The target is the ciliary neurotrophic factor receptor subunit alpha-like protein of a ray-finned fish: MLCARVQYERMGSDVTMQCGALEADASVTWKVNGTDVRAQRVEKGPLLTLMEVDLSSNGLYSCFQNPNGERRDQINLRVGSE

The starting binder is an antibody Fv: VH: QVQLQESGPGLVAPSQSLSITCTVSGFSLTDYRVNWVRQPPGKGLEWLGMIYEDGRTAYNSALKSRLSISKDNSKSQVFLKMNSLHTDDTARYYCARNDPVHMAYWGQGTTVTVSS VL: DIVLTQSPASLSASVGETVTITCRASGNINLRLAWYQQKQGKSPQLLVYYARFRADGVPSRFSGSGSGTQYSLKINSLQPDDFGSYYCQHYDLPRTFGGGTKLEIK

In silico complex, binder last:
């Protein structure tokens, strides 16, 4: 039922999402549902950082552990003006 | 290999301006943000400001009126200017690069003494 | 502006002991916190980023934890090389440092 957790962030922030509880040496691939995310992305181990997020950054982010492609986490990113 | 090195005047009189240069190598200033941080003798670290990849800047709220950060991408140099110096501005001044948001690479710092 | 309050301001401990340094933020910083170590006469060095991740080359005896407004750096099994000052820093804008913790080895 609850497949994705929600992460709330302020517009203009640099936002980091962690793929589950994976350690720094893990390798993952991040995918976001079908939107044109304008924020620059930087991936490091299990972390995805989006620079200076805006409303186009909203979406469902999934991470898949390499090399087998197992989905390890799913995050609903909610960027707000507050 | 990422390196940053600060170069400054050493001794400056009160009321004058401070100019420090951070020369970088091993990366492009168009790809990474660079911070300025200072540390007065025997005291803690104080963030001064940051310059973005595109040249926008952010400053310490208390020092904003006296600070200016700029860069020359082609020379791999970041500049800190501080006006209206006080003896309290005596400190070691560092530049540090983000990766992507935390200061992972630091210069060795340069000491500036403000004294008459 | 977020204020970071570090405690203790200074700490003496013996080699082999475990110590914990705390950092309290005046508002929620959502894990956007780093820890730095500064040895006497040297530049600061990154220890922990995103509150919980050790930087490359940092021994596993260092660990970061916390959430919201309360964060900690734990150093297990202190070594002589751990002597120095420790600073927390949040990296939203404007960035601010905690006041520092001086760690002295008995």
């Amino acid at each position: 039922m609850l497949c994705a957790r929600v992460q709330y962030e302020r517009m203009g922030s640099d936002v980091t999402m962690q793929c589950g509880a994976l350690e720094a040496d893990a390798s993952v691939t991040w995918k976001v549902n079908g939107t044109d995310v304008r924020a620059q992305r930087v991936e490091k181990g299990p972390l995805l950082t989006l620079m200076e997020v805006d409303l186009s950054s909203n979406g469902l982010y999934s991470c898949f552990q390499n090399p087998n492609g197992e989905r390890r986490d799913q995050i609903n990113l909610r960027v707000g003006s507050e | 290999q990422v390196q940053l090195q600060e170069s400054g005047p050493g001794l400056v009189a009160p009321s004058q301006s401070l100019s420090i240069t951070c020369t970088v190598s091993g990366f492009s200033l168009t790809d990474y943000r660079v911070n300025w941080v200072r540390q007065p003798p025997g005291k803690g670290l104080e963030w001064l400001g940051m310059i973005y990849e595109d040249g926008r800047t952010a400053y310490n709220s208390a020092l904003k009126s006296r600070l200016s950060i700029s860069k020359d991408n082609s020379k791999s140099q970041v500049f800190l200017k501080m006006n209206s110096l006080h003896t309290d501005d005596t400190a070691r001044y560092y530049c540090a690069r983000n990766d992507p948001v935390h200061m992972a690479y630091w210069g060795q710092g340069t000491t500036v003494t403000v004294s008459s | 502006d977020i204020v970071l309050t570090q405690s203790p301001a200074s700490l003496s401990a013996s080699v082999g002991e475990t110590v914990t340094i705390t950092c309290r933020a005046s508002g929620n910083i959502n894990l956007r916190l780093a820890w730095y170590q500064q040895k006497q006469g040297k530049s600061p060095q990154l220890l922990v980023y995103y509150a919980r991740f050790r930087a490359d080359g940092v021994p596993s005896r260092f660990s970061g934890s916390g959430s919201g407004t309360q964060y900690s750096l734990k150093i297990n099994s202190l070594q002589p090389d751990d002597f120095g000052s420790y600073y927390c820093q949040h990296y939203d804008l404007p960035r601010t440092f905690g006041g520092g913790t001086k760690l002295e080895i008995k």

The site spans strand residues Gln7, Glu9, Asp14, Val15, Thr16, Gln18, Val42, Lys44, Leu47, Thr49 and Met51, and loop residues Leu22, Ala24, Pro46 and Glu52. Antibody residues are marked HC (heavy chain) or LC (light chain), and unmarked residues are the target's. Numbering is sequential along each chain. Each variant is built on and compared with the template, the best design so far. All structures and binding effects here are computed predictions, not experimental measurements.

Problem: What does LC Arg32Glu/Tyr50Asn do to the starting design?

Solution: Predicted binding is greatly reduced, and no reliable pose emerges. In the template, LC Arg32 (CDR-L1) pairs with Glu9 and hydrogen-bonds to the Asp14 backbone. LC Tyr50 (CDR-L2) hydrogen-bonds to the Thr16 backbone and rests against Thr16 and Leu47. Charge repulsion and lost aromatic packing could both contribute.

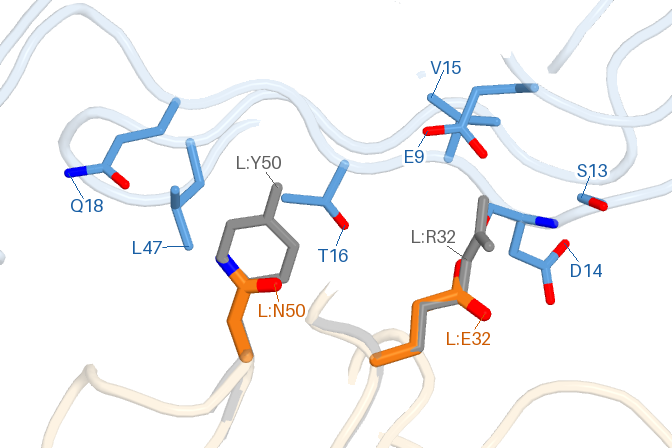
LC Arg32Glu/Tyr50Asn overlaid on the template pose near Glu9, Asp14, Thr16 and Leu47, with old side chains gray, new ones orange and target residues blue. Dashes in these pictures mark polar contacts in a single prediction; the discussion ignores those that don't recur across predictions.

Problem: How does HC Val101Thr/LC Arg95Lys fare?

Solution: It ranks higher and becomes the template. HC Thr101 (CDR-H3) lies against Asp14 and Met51 as valine does, and its hydroxyl may suit the acidic neighbor. Neither residue at LC 95 (CDR-L3) steadily touches the target, and LC Arg32 loses its backbone hydrogen bond. The contacts do not explain the gain.

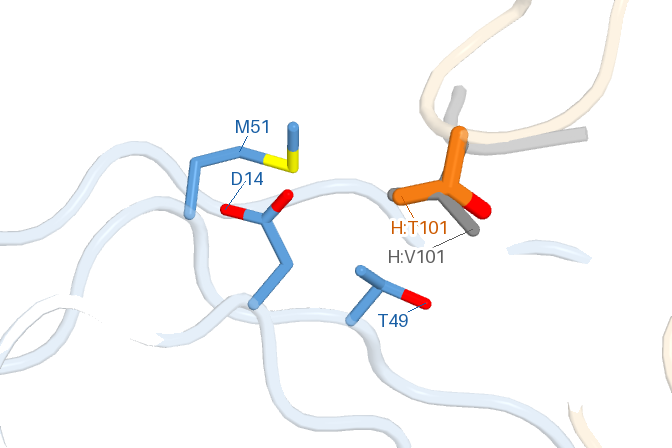
HC Val101Thr with Asp14, Thr49 and Met51.

Problem: What follows from HC Arg56Ser?

Solution: It is computed to be strongly unfavorable, leaving the pose uncertain. HC Arg56 (CDR-H2) forms a salt bridge with Glu52, which a short, neutral serine cannot supply. That charge pair is probably an anchor.

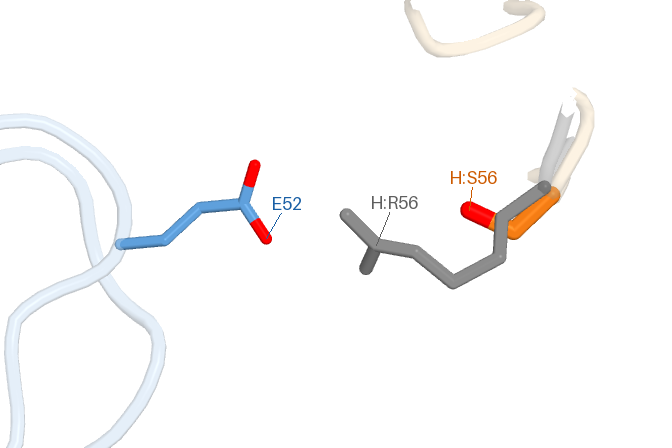
HC Arg56Ser with Glu52.

Problem: What is the effect of HC Pro100Ile?

Solution: It is expected to reduce affinity. HC Pro100 (CDR-H3) nestles against Val42, Thr49 and Met51, whereas isoleucine meets Arg41, Glu43 and Thr49. LC Asp56 gains a salt bridge with Lys44, apparently too little compensation. Proline's compact, rigid ring may fit the nonpolar patch better.

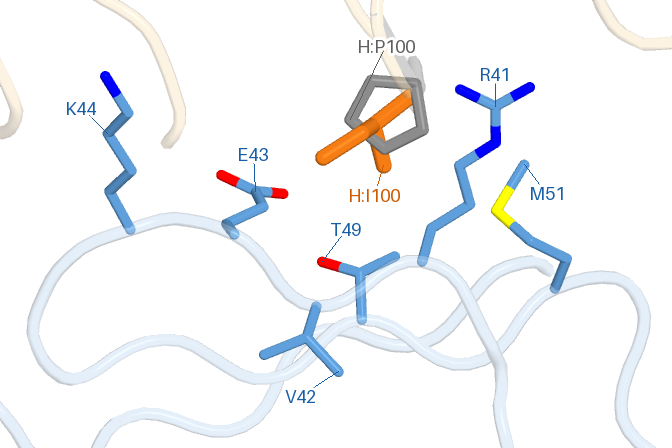
HC Pro100Ile with Arg41, Val42, Glu43, Thr49 and Met51.

Problem: Where does HC Arg33Tyr/Glu53Tyr rank?

Solution: It ranks far lower, with no dependable pose. HC Arg33 (CDR-H1) bridges both Asp14 and Glu52, while HC Glu53 (CDR-H2) sits near the like-charged Glu52. Losing the bridges probably outweighs any relief of repulsion, though the mutations are not separated.

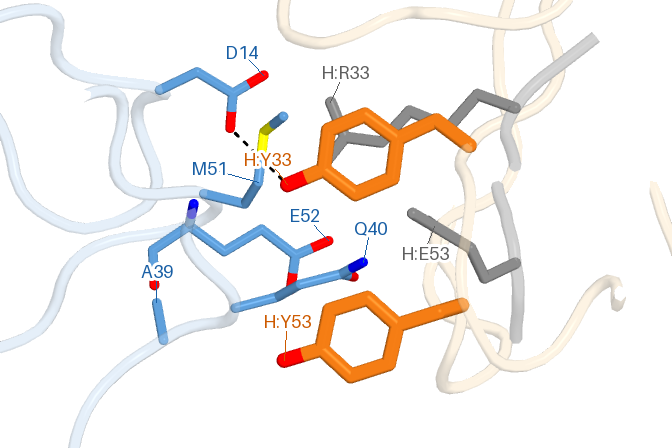
HC Arg33Tyr/Glu53Tyr with Asp14, Met51 and Glu52.

Problem: What happens with HC Arg56Asn/LC Arg32Tyr?

Solution: The pair is predicted to be highly deleterious, and its placement is unresolved. It removes the positive partners of Glu52 and Glu9, respectively. Given the serine result, losing HC Arg56 could suffice, so this says little about the tyrosine.

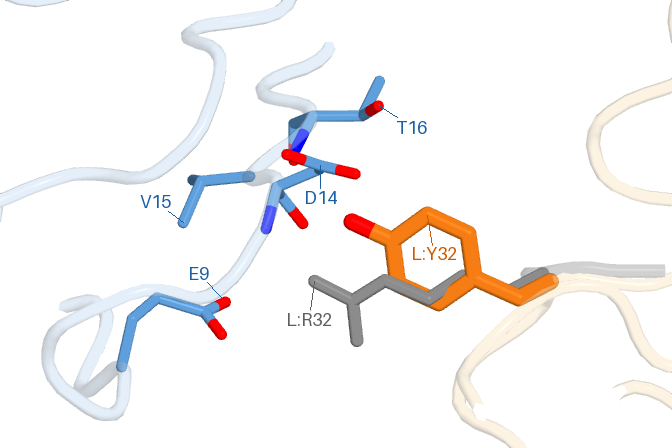
LC Arg32Tyr overlaid on the template pose near Glu9, Asp14 and Thr16.

Problem: What does LC Phe53Tyr change?

Solution: Predicted binding is reduced. LC Phe53 (CDR-L2) lies against Gln18, Ala24, Pro46 and Leu47, and tyrosine keeps all but Gln18. HC Pro100 shifts from Val42 to Glu43, while the LC Arg54 backbone gains a hydrogen bond to Lys44. The added hydroxyl may unsettle this largely nonpolar fit.

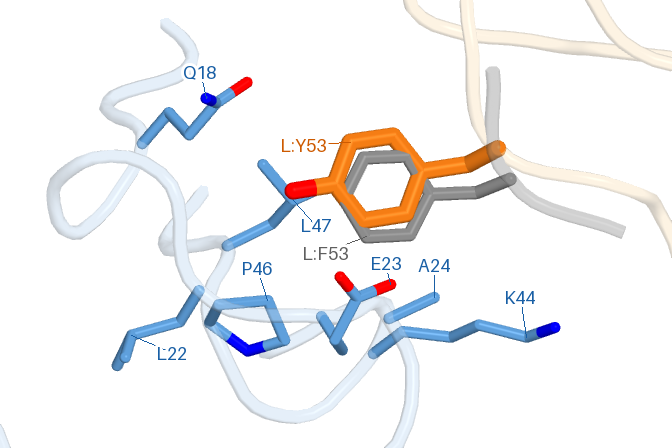
LC Phe53Tyr with Gln18, Ala24, Pro46 and Leu47.

Problem: How does HC Asp99Glu/LC Phe53Leu compare?

Solution: It ranks lower. HC Asp99 (CDR-H3), initially paired with Lys44, only grazes it in this template, and glutamate grazes Glu43 instead. LC Leu53 trades Gln18 for Glu23. HC Pro100 loses Val42 and HC Thr101 loses Asp14, suggesting a shifted fit that new contacts with Arg41, Glu43 and Lys44 do not repay.

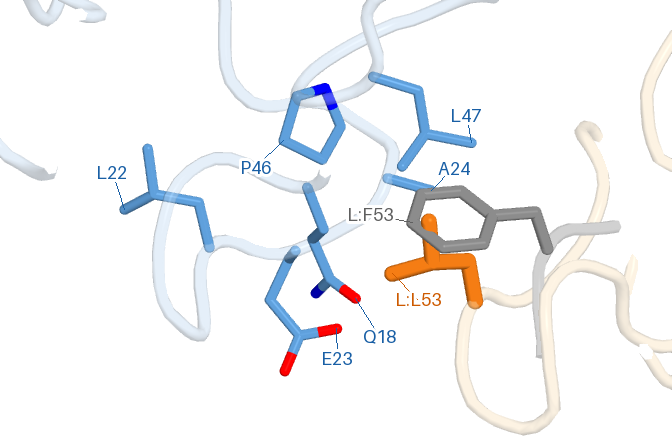
LC Phe53Leu with Gln18, Glu23, Ala24, Pro46 and Leu47.

Problem: And HC Asp99Glu/LC Phe53Tyr?

Solution: This is computed to be unfavorable. HC Glu99 makes no lasting contact, LC Tyr53 again misses Gln18, and HC Thr101 loses Asp14. Since the tyrosine ranks lower alone, the glutamate need not be responsible.

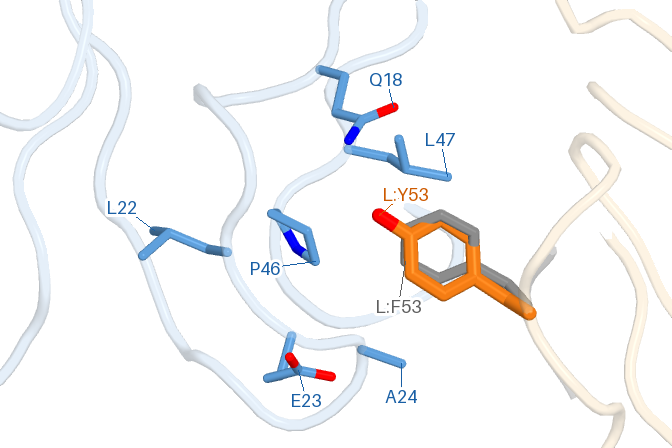
LC Phe53Tyr with Gln18, Ala24, Pro46 and Leu47.

Problem: What does LC Arg32Tyr do alone?

Solution: It is expected to enhance affinity and is carried forward. The salt bridge with Glu9 becomes a hydrogen bond, and the tyrosine also hydrogen-bonds to the Thr16 backbone and packs against that residue. Combining polar bonds with ring packing plausibly repays the lost charge. This points to HC Arg56Asn as the liability in the earlier pairing.

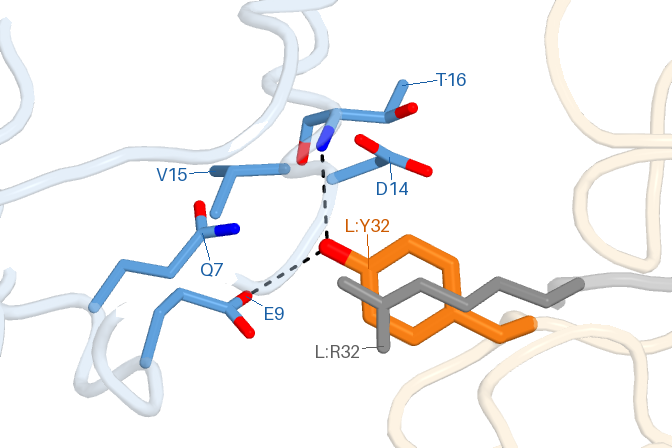
LC Arg32Tyr with Glu9, Asp14 and Thr16.

Problem: What comes of HC Arg56Phe/LC Asp92Glu?

Solution: Predicted binding is sharply reduced, without a trustworthy pose. Phenylalanine cannot form the Glu52 salt bridge. LC Asp92 (CDR-L3) pairs with Arg10 in the template, and glutamate preserves its charge, so losing HC Arg56 is the likelier cause.

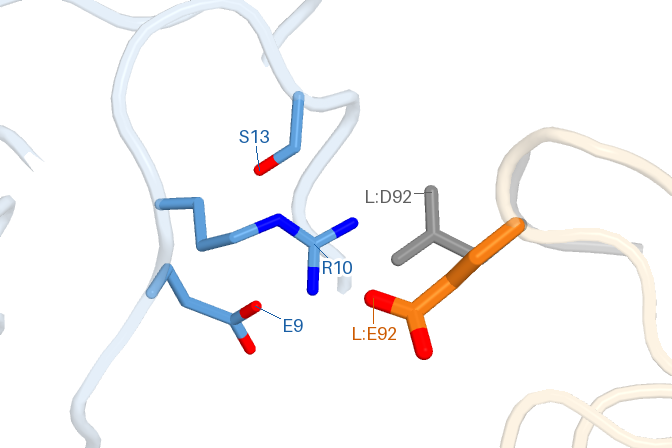
LC Asp92Glu overlaid on the template pose near Glu9, Arg10 and Ser13.

Problem: How does HC Arg33Glu/Tyr52Arg perform?

Solution: It ranks much lower. HC Arg52 (CDR-H2) keeps the tyrosine's packing on Glu52 and takes over the bridges to Asp14 and Glu52. However, HC Glu33 now lies near Asp14, and HC Asp54 approaches Glu52. Relocating the arginine apparently cannot offset this crowding of negative charges.

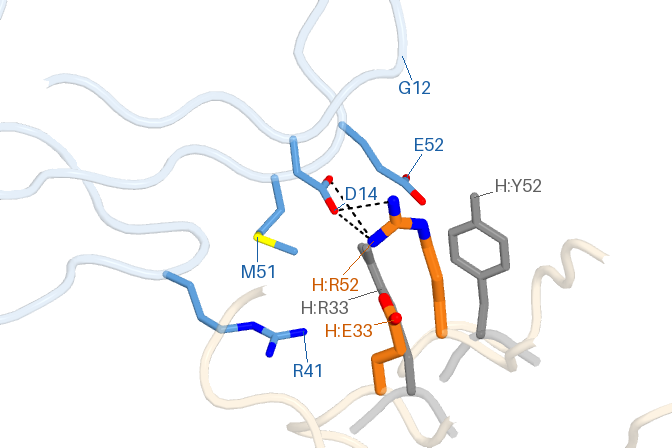
HC Arg33Glu/Tyr52Arg with Asp14, Met51 and Glu52.

Problem: What is the result of LC Phe53Lys?

Solution: It is predicted to be strongly deleterious, and the complex cannot be placed with confidence. A flexible, charged chain is probably a poor substitute for a ring against Ala24, Pro46 and Leu47.

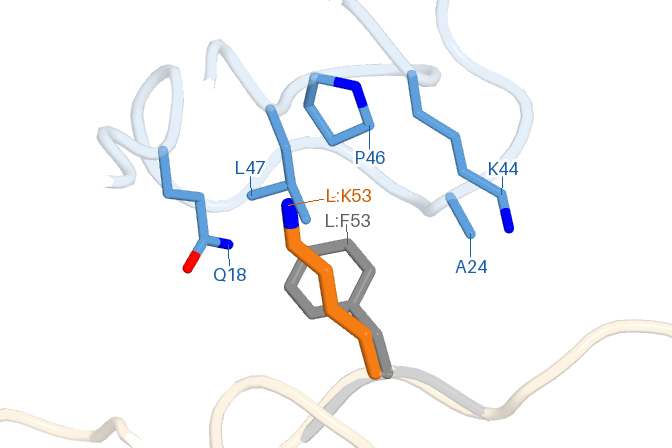
LC Phe53Lys overlaid on the template pose near Gln18, Ala24, Pro46 and Leu47.

Problem: Where does HC Arg33Asn/LC Tyr32His stand?

Solution: It is computed to be very unfavorable, with no settled pose. Asparagine lacks the charge to pair with Asp14 and Glu52, and histidine may be too short to reproduce the tyrosine's bonds to Glu9 and Thr16. Either loss could matter.

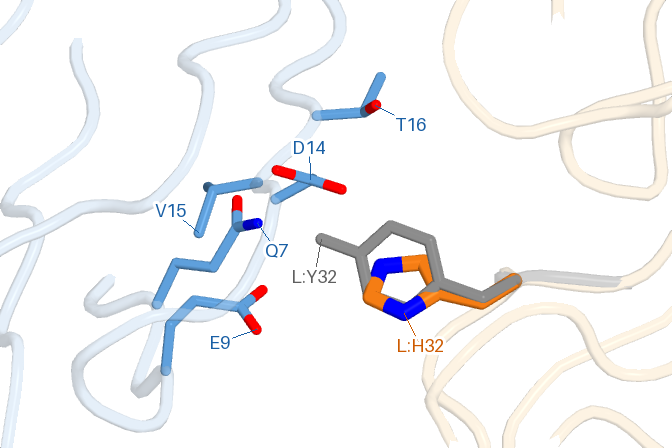
LC Tyr32His overlaid on the template pose near Glu9, Asp14 and Thr16.

Problem: What about LC Tyr32Lys?

Solution: Predicted binding is essentially unchanged, and the template keeps tyrosine. Lysine gives up Thr16 but forms a salt bridge with Glu9 and a hydrogen bond to the Asp14 backbone, apparently an even exchange. The starting arginine makes similar contacts, so these do not explain why only lysine matches tyrosine.

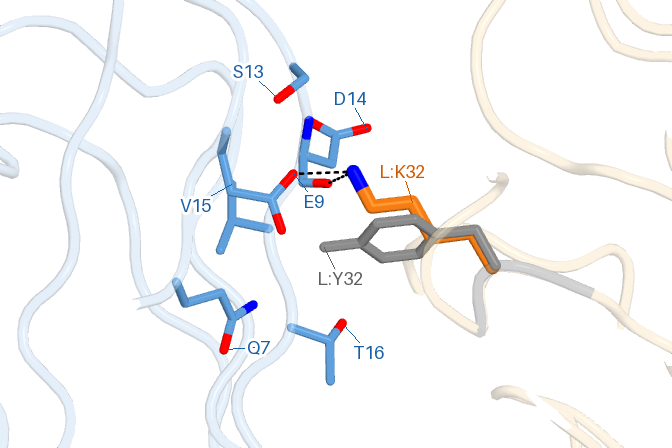
LC Tyr32Lys with Glu9, Asp14 and Thr16.

Problem: What does LC Tyr32His/Phe53Trp bring?

Solution: It is expected to reduce affinity. LC Trp53 keeps the phenylalanine's contacts and adds Glu23, but LC His32 only brushes Glu9, Asp14 and Thr16. The framework residue LC Tyr49 also loses contact with Lys44. The missing hydrogen bonds are a plausible cause, though tryptophan is untested alone.

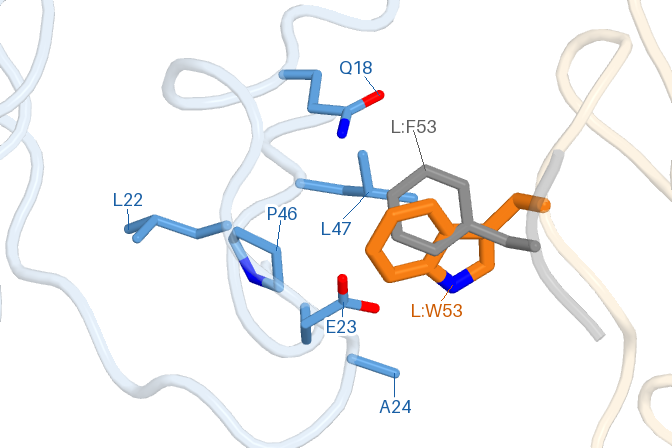
LC Phe53Trp with Gln18, Glu23, Ala24, Pro46 and Leu47.

Problem: What happens with LC Tyr32Ile/Phe53Leu?

Solution: The variant ranks far lower. LC Ile32 has no hydrogen-bonding group in its side chain and makes no stable contact, while LC Leu53 reaches only Leu22 and Leu47. LC Tyr49 loses Lys44, and LC Tyr50 loses its Thr16 hydrogen bond. Together, the smaller side chains seem to loosen the light chain's hold.

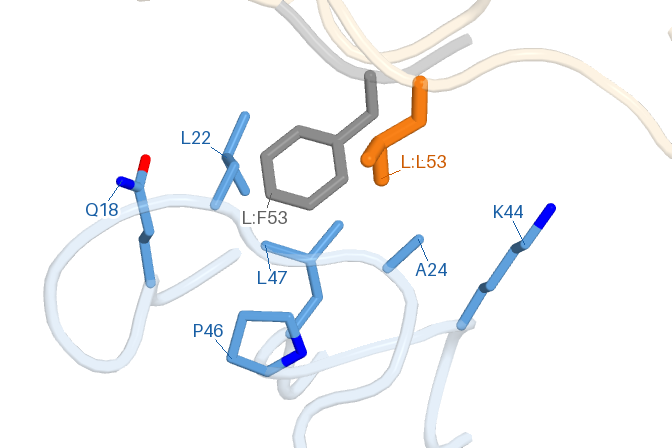
LC Phe53Leu with Gln18, Leu22, Ala24, Pro46 and Leu47.

Problem: What is the effect of HC Asp99Glu/LC Asp92Ser?

Solution: The pair is predicted to be beneficial and becomes the template. HC 99 has no persistent contact before or after, and LC Ser92 gives up the Arg10 salt bridge. Removing an acid near an acidic surface might help, but the contacts do not account for the gain, and neither mutation is isolated.

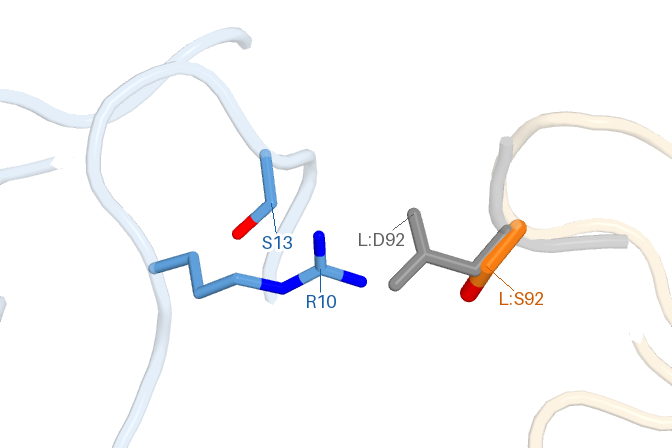
LC Asp92Ser with Arg10 and Ser13.

The best design overall carries HC Asp99Glu/Val101Thr and LC Arg32Tyr/Asp92Ser/Arg95Lys, ranks far higher than the start and has a confidently predicted interface: VH: QVQLQESGPGLVAPSQSLSITCTVSGFSLTDYRVNWVRQPPGKGLEWLGMIYEDGRTAYNSALKSRLSISKDNSKSQVFLKMNSLHTDDTARYYCARNEPTHMAYWGQGTTVTVSS VL: DIVLTQSPASLSASVGETVTITCRASGNINLYLAWYQQKQGKSPQLLVYYARFRADGVPSRFSGSGSGTQYSLKINSLQPDDFGSYYCQHYSLPKTFGGGTKLEIK

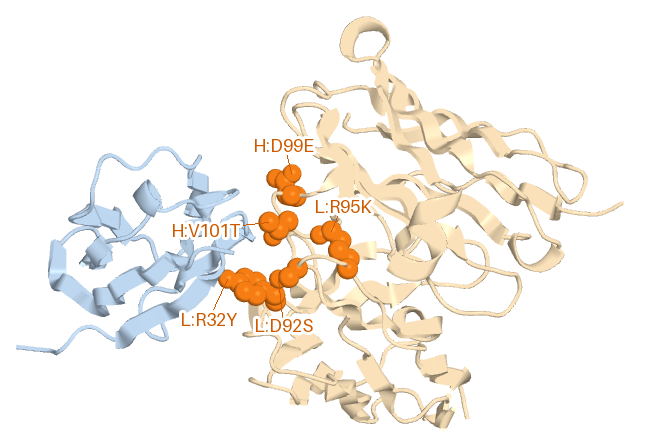
The whole final complex, with the target pale blue, the binder pale orange and side chains that differ from the start as orange spheres.

The predictions favor positive charge facing Asp14 and Glu52, supplied by HC Arg33 and HC Arg56, with HC Tyr52 packed alongside. Every variant replacing either arginine ranks far lower, although only HC 56 is tested alone. The patch around Met51 suits compact side chains: proline at HC 100, and threonine at HC 101, which arrives with a second mutation.

On the light chain, the predictions favor a long hydrogen-bond donor at LC 32 to reach Glu9 and the nearby backbone, with tyrosine and lysine about equal. LC Tyr50 supplies bonding and packing at Thr16 and Leu47, and phenylalanine is the preferred cover for Ala24, Pro46 and Leu47 at LC 53. LC Asp56 pairs with Lys44 in the final model, while the salt bridge to Arg10 appears dispensable.

The changes to avoid, on these predictions, are new acids beside Glu9 or Asp14, loss of the heavy-chain arginines, isoleucine at HC 100, and a hydroxyl or positive charge at LC 53.